# A nanobody against a Phyllobacterium DUF6894 protein

A glutamate sits on a loop of the target, a DUF6894 domain-containing protein from Phyllobacterium, where the starting nanobody meets it with a hydroxyl, a backbone hydrogen bond and a salt bridge. Nearby lie a strand bearing phenylalanines and a helical face of alanines and charged residues.

Target sequence: MPLFRFVFDEGEGLDAITPIAFPDHEAAIDAAHKAAKESLIDAVIEGYDPTTWVVRIYNEPGELLKTIFVSDLLRTKTE

Starting nanobody: QVQLQESGGGLVQAGGSLRLSCAASGHTSSLKIMGWFRQAPGKEREFVGAIALSVGFTSYADSVKDRFTISRDNAKNTVYLEMNNLKPEDTAVYYCAAARFLSYRFANQERYDYWGQGTQVTVSS

The predicted pose of the binder on its target:
């Protein structure tokens, strides 16, 4: 299975995530989307502002496959 | 309301291996991250590695990358630290930590809500 690299940008610097194998880029992107949504929910509960957070997904050669803006996971109205 | 208990520490020769365990009890359904920090005498506590419990993403400090592996058993609310090719500079008290907040700033100690009492690892030359 191909390896993917994930970068979660929460401000203040980055911690490297171990590259992870997924069947394809769709599976990798789905995993990142799930992780971003969970992180968003937790951030709100814990009193953090996640509106500038971004997740980037790269393939093994280092090509950018997807950028997830955490603010896009919010509805246009605050729920 | 969560307690963490480390086990598996001890004395080992350089080049050897140890496996640490951290069992969580109490309100464990709230936990999102579990990880390991260590503190050598006279030094500040430093990040070793962590795992996001739901998706399994891991991060390691550069000094232990490729030698240490974190795994989880969510059914037992336990994480493990497998330490291979141990070096004298790995000697420290190893602490398990857990967070309710899924943050990918894994090394940020302030994000961790619960801490174990630590287990000693001593690597002799």

All structures and binding effects described here are inferred by computation, and none has been observed experimentally. Numbering runs sequentially along each chain, without an antibody numbering scheme. Mutations are always in the binder, and each candidate is built from and compared with the working design, the best so far.

## CDR3 against the helix

The first candidate is p.Phe101Tyr + p.Tyr104Leu, both in CDR3. Phe101 rests against target Asp42, Ala43, Glu46, Tyr48 and Trp53, while Tyr104 covers target Phe8, Ile17 and Ala35 and bonds through its backbone to Glu10. The pair is predicted to be very harmful. Tyr101 gains Ile45 but leaves Ala43, Tyr48 and Trp53, and Leu104 gives up Ile17 and Ala35. Nonpolar contact shrinks at both sites, so either mutation could be responsible.

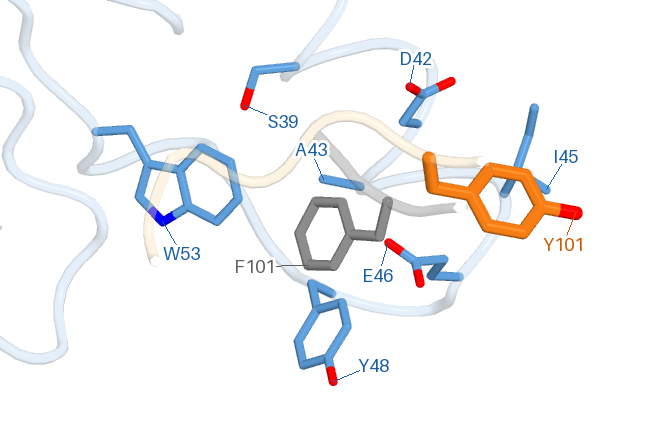
The p.Phe101Tyr site, with the old side chain gray, the new one orange, and target residues including Asp42, Glu46, Tyr48 and Trp53 blue. Dashes in these pictures mark polar contacts in a single prediction; some don't hold up in repeat predictions, and the text doesn't count them.

Next, p.Phe101Met replaces the same ring on its own. It scores above the starting design and becomes the working design. Met101 keeps target Asp42, Ala43, Glu46 and Tyr48, though not Trp53. Since it adds no contact, the gain may come from a flexible nonpolar chain fitting more comfortably than a rigid ring.

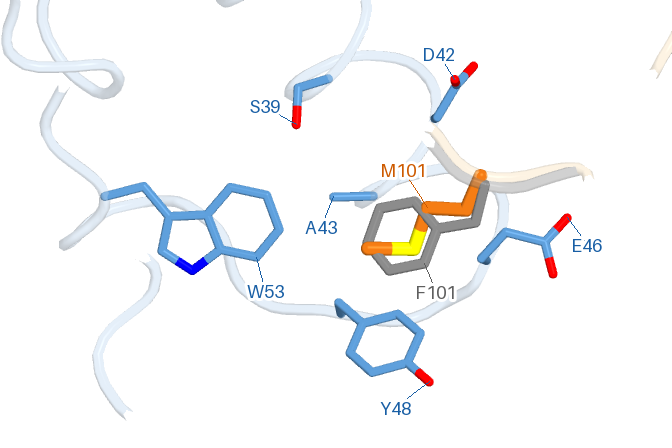
The p.Phe101Met site with target Asp42, Ala43, Glu46, Tyr48 and Trp53.

## The helical face and the acidic loop

In p.Val55Trp + p.Arg105Thr, the CDR2 valine touches target Ala35, and the CDR3 arginine lies along target Glu10 and Glu12, bonding to the latter's backbone. The combination is expected to help, and both mutations are carried forward. Trp55 spreads over Ala31, Lys34 and Ala35 and hydrogen-bonds to Glu38, while Thr105 bonds to Glu10 through backbone and side chain. Small alanines plausibly leave room for a broad ring, but the credit cannot be divided.

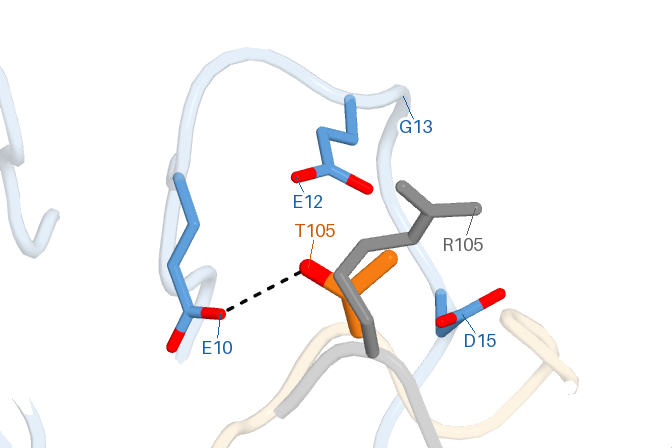
The p.Arg105Thr site with target Glu10, Glu12, Gly13 and Asp15.

The candidate p.Thr58Phe + p.Tyr104Trp enlarges two side chains. Thr58 in CDR2 is hydrogen-bonded to target Thr18, and Tyr104 now touches Phe8 while keeping its backbone bond to Glu10. This scores below the working design. Trp104 reaches Ile17 and Ala35 and bonds to Ser39, but Phe58 retains only the backbone-to-backbone link with Thr18. Losing the threonine hydroxyl or crowding position 104 may outweigh the added contact.

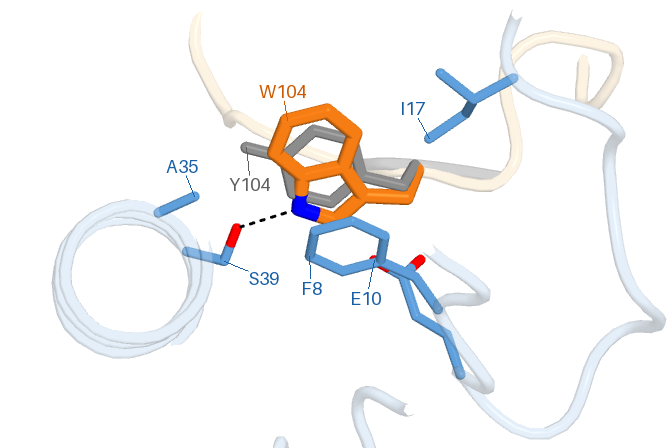
The p.Tyr104Trp site with target Phe8, Glu10, Ile17, Ala35 and Ser39.

With p.Thr58Ser + p.Ser103Asp, the partner of target Thr18 changes again, along with a CDR3 serine that hydrogen-bonds to target Glu10. The prediction is that this hurts badly. The binder cannot be placed reliably, so there are no new contacts to read. Repulsion between Asp103 and Glu10 is a reasonable suspicion, although Ser58 may contribute.

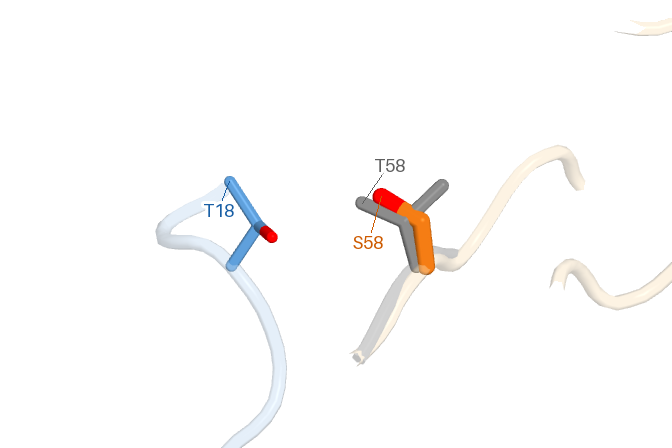
The p.Thr58Ser site with target Thr18, the variant laid onto the earlier design's pose.

Then comes p.Trp55Gly + p.Ala99Ser + p.Thr105Arg. Trp55 covers the target helix, Ala99 in CDR3 has no lasting contact, and Thr105 holds target Glu10. The set is predicted to be harmless, scoring about level, and the working design stays. Neither Gly55 nor Ser99 engages the target, but Arg105 lies along the loop and forms a salt bridge with Asp15, and binder Ser54 regains a bond to Glu38. These gains may offset the missing ring, so Trp55 is not indispensable in every setting.

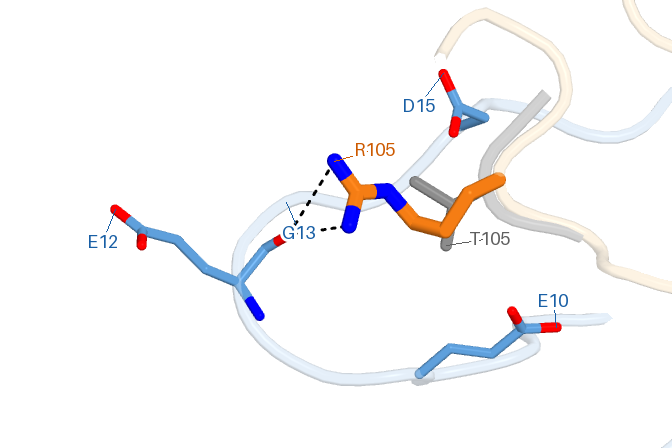
The p.Thr105Arg site with target Glu10, Glu12, Gly13 and Asp15.

## CDR3 along the strand and loop

The pair p.Tyr104Phe + p.Phe106Tyr moves a hydroxyl from one CDR3 ring to another. Tyr104 sits against target Phe8, and Phe106 leans on target Asp15 and Ile17, with a backbone bond to Asp15. Together they are expected to hurt. Phe104 adds Ile17 and Ala35, whereas Tyr106 keeps the backbone bond but no longer rests on Asp15. The cost may lie at 106, though neither mutation is isolated.

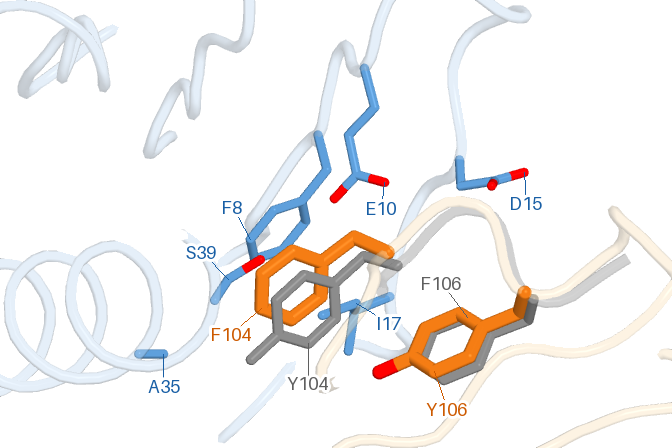
The p.Tyr104Phe + p.Phe106Tyr sites with target Phe8, Glu10, Asp15, Ile17, Ala35 and Ser39.

The single mutation p.Ser103Asn exchanges the hydroxyl bonded to target Glu10 for an amide. The candidate scores below the working design. Asn103 only grazes Glu10 and Ser39, and Glu10 also loses its side-chain bond from binder Thr105 and its salt bridge with Arg111. A larger residue here seems to disturb the whole arrangement around the glutamate.

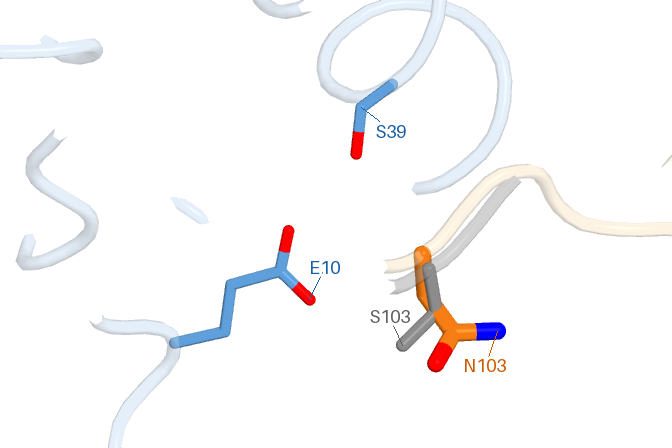
The p.Ser103Asn site with target Glu10 and Ser39.

Nearby, p.Thr105Gly removes another side chain bonded to target Glu10. This is predicted to be harmful. The backbone bond survives, but binder Ser103 lets go of Glu10 and Phe106 loses its hold on Asp15. Glycine offers no side-chain donor and probably loosens the loop, whereas threonine and arginine can each engage this acidic stretch.

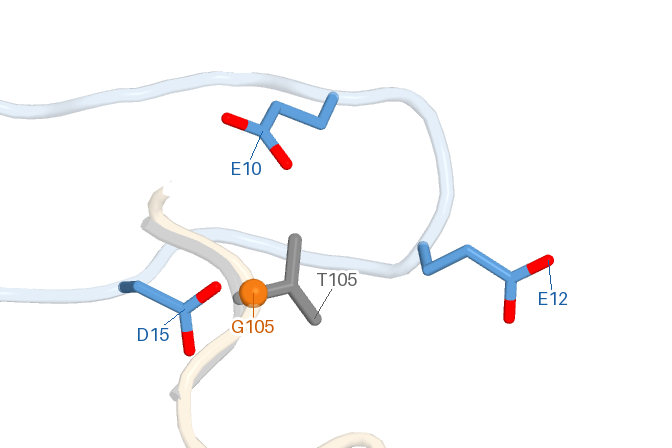
The p.Thr105Gly site with target Glu10, Glu12 and Asp15.

## Around the helix's Glu38

In CDR2, p.Trp55Leu replaces the ring that spans target Ala31, Lys34 and Ala35 and bonds to Glu38. It is expected to hurt. Leu55 touches only Ala35 and has no side-chain donor for Glu38. The lost coverage probably matters because, unlike in the glycine candidate, there is no Arg105 or renewed Ser54 bond to compensate.

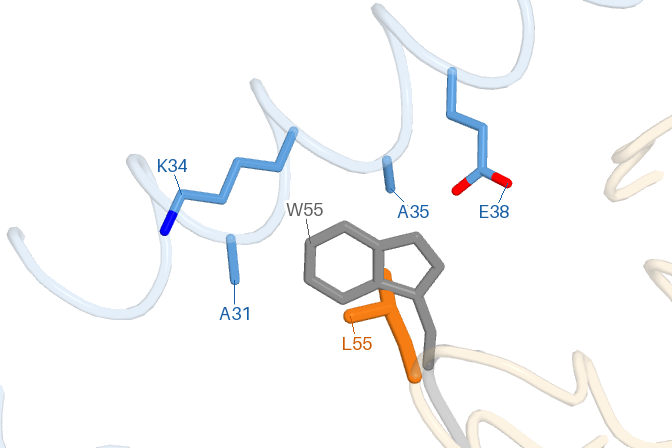
The p.Trp55Leu site with target Ala31, Lys34, Ala35 and Glu38.

The candidate p.Trp55Val + p.Arg100Lys + p.Leu102Thr alters that ring and two CDR3 residues. Arg100 forms a salt bridge with target Glu46, and Leu102 lies against Glu38 and Ser39, its backbone bonded to Ser39 and Asp42. It scores far below the working design. Lys100 keeps the bridge and Thr102 adds a bond to Asp42, but Val55 merely brushes Glu38, which also loses its bridge to binder Lys32. The extra polar bond apparently cannot repay these losses, though no single mutation can be blamed.

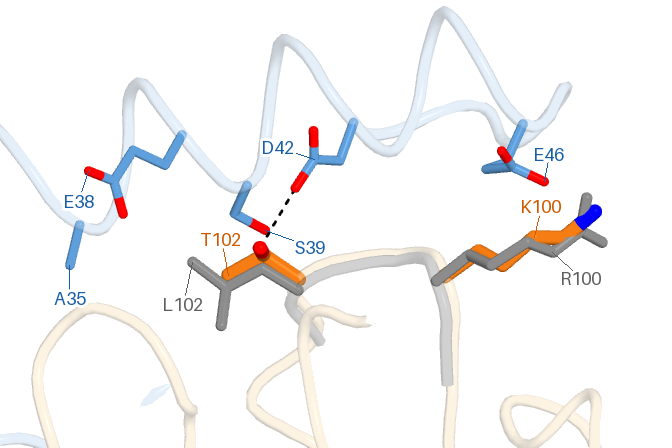
The p.Leu102Thr + p.Arg100Lys sites with target Ala35, Glu38, Ser39, Asp42 and Glu46.

## The nonpolar patch and its edges

In p.Ser54Thr + p.Phe57Gln + p.Tyr104Val, two aromatic rings are replaced. Ser54 in CDR2 only skims target Glu38, nearby Phe57 covers target Phe6, Phe8, Ile20 and Ala35, and Tyr104 also meets Phe8. The set is predicted to be severely harmful, and no dependable binding arrangement emerges. Stripping both rings from a greasy surface, with a polar glutamine replacing one, is a plausible cause.

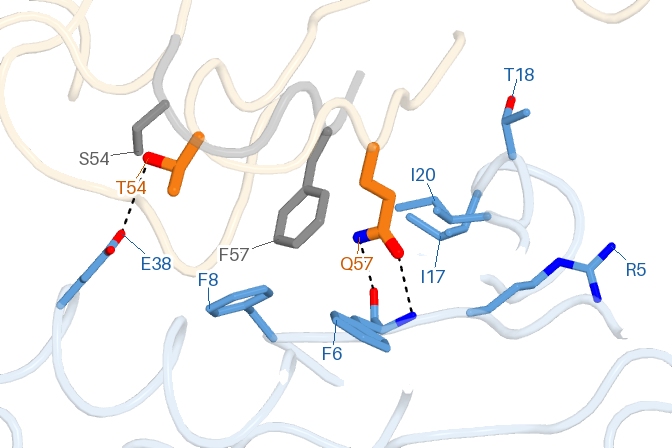
The p.Phe57Gln + p.Ser54Thr sites with target Phe6, Phe8, Ile17, Ile20 and Glu38.

Taken alone, p.Tyr104Val shortens the side chain beside target Phe8. It is expected to hurt, though less than the preceding set. Val104 still touches Phe8 and picks up Glu10 and Trp53, but its backbone bond to Glu10 disappears, as does binder Asn108's bond to Glu12. A short, branched residue may seat this part of CDR3 differently.

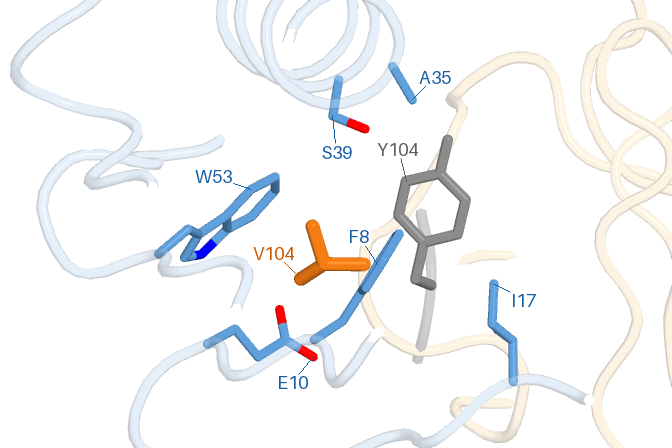
The p.Tyr104Val site with target Phe8, Glu10, Ile17, Ala35, Ser39 and Trp53.

The mutation p.Ser54Ala removes a hydroxyl at the fringe of target Glu38. The result scores below the working design. Ala54 makes no persistent contact and nothing else shifts, so the contacts do little to explain the drop.

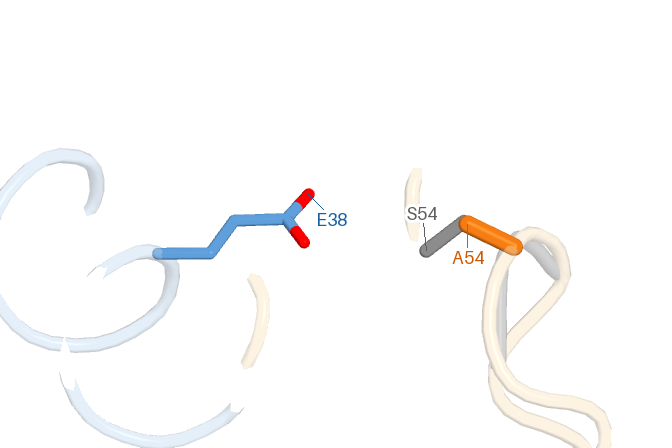
The p.Ser54Ala site with target Glu38.

With p.Phe57Leu + p.Tyr104Thr, both rings that meet target Phe8 are exchanged again. A large harmful effect is predicted. Leu57 touches Ile17 and Ile20 but leaves Phe6, Phe8 and Ala35, while Thr104 stays on Phe8 and adds a bond to Glu10. Leucine is nonpolar yet seems too short to reach the strand, although its share of the damage is unknown.

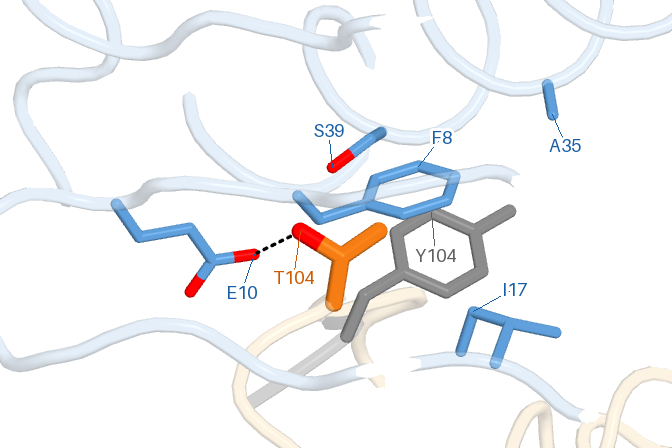
The p.Tyr104Thr site with target Phe8, Glu10, Ile17, Ala35 and Ser39.

## Charges facing the helix

In CDR1, p.Lys32Ala replaces a lysine that forms salt bridges with target Glu38 and Asp42. This is expected to hurt. Ala32 makes only glancing contact with Asp42, and both bridges vanish. The two acids lie a helical turn apart, so a long, positive side chain probably suits the space between them.

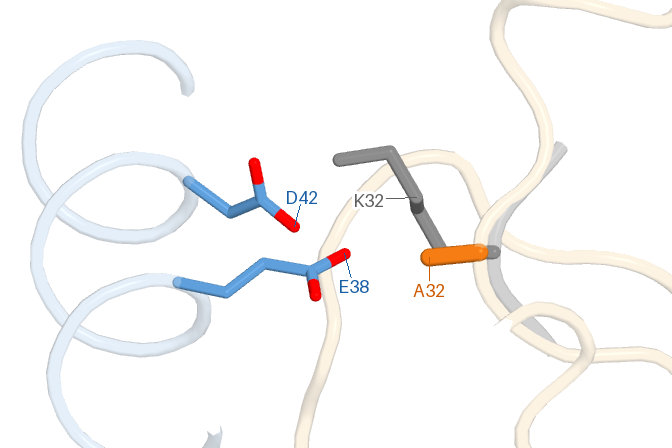
The p.Lys32Ala site with target Glu38 and Asp42.

The candidate p.Ser54Arg + p.Tyr104Phe + p.Asp113Asn spans CDR2 and CDR3. Ser54 is at the edge of target Glu38, Tyr104 is against Phe8, and Asp113 has no regular partner on the target. It scores above the working design, and all three mutations are kept. Arg54 forms a salt bridge with Glu38, Phe104 adds Ile17, and Asn113 lightly touches Glu46. Adding a positive charge and removing a negative one should suit this acidic surface. Phe104 also appeared in a lower-scoring pair, so its own contribution remains uncertain.

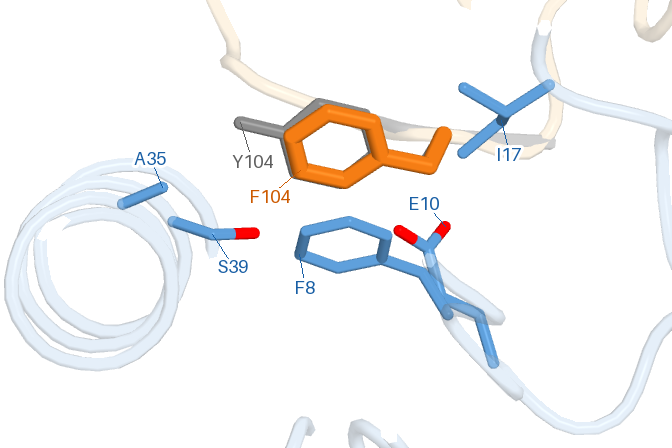
The p.Tyr104Phe site with target Phe8, Glu10, Ile17, Ala35 and Ser39.

## The whole interface

That candidate is the best overall, carrying p.Ser54Arg + p.Val55Trp + p.Phe101Met + p.Tyr104Phe + p.Arg105Thr + p.Asp113Asn. It scores far above the starting nanobody, and its interface is predicted with confidence.

Final sequence: QVQLQESGGGLVQAGGSLRLSCAASGHTSSLKIMGWFRQAPGKEREFVGAIALRWGFTSYADSVKDRFTISRDNAKNTVYLEMNNLKPEDTAVYYCAAARMLSFTFANQERYNYWGQGTQVTVSS

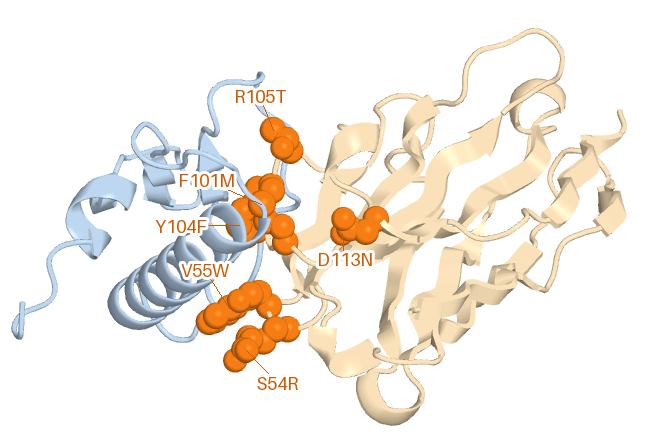
The final complex, with the target pale blue, the binder pale orange and side chains that differ from the start as orange spheres.

Along the target helix, the predictions favor positive binder residues facing the acids: Lys32 at Glu38 and Asp42, Arg54 at Glu38, and Arg100 at Glu46. Between them, they favor nonpolar cover from Leu102 and flexible Met101, with broad Trp55 over target Ala31, Lys34 and Ala35.

On the patch formed by target Phe6, Phe8, Ile17 and Ile20, they favor aromatic rings at binder positions 57 and 104, with Thr58 bonded to target Thr18 alongside. Around target Glu10, they favor small hydroxyls at 103 and 105, supported by Arg111 and by backbone bonds from 106 and 107 to target Asp15. Arginine remains a possible alternative at 105.

The predictions argue against a larger or acidic residue at 103, glycine at 105, alanine at 32 or 54, and shrinking Trp55 without compensation. They also disfavor trading the rings at 57 and 104 for smaller or polar side chains, although the evidence at 57 comes only from combined mutations.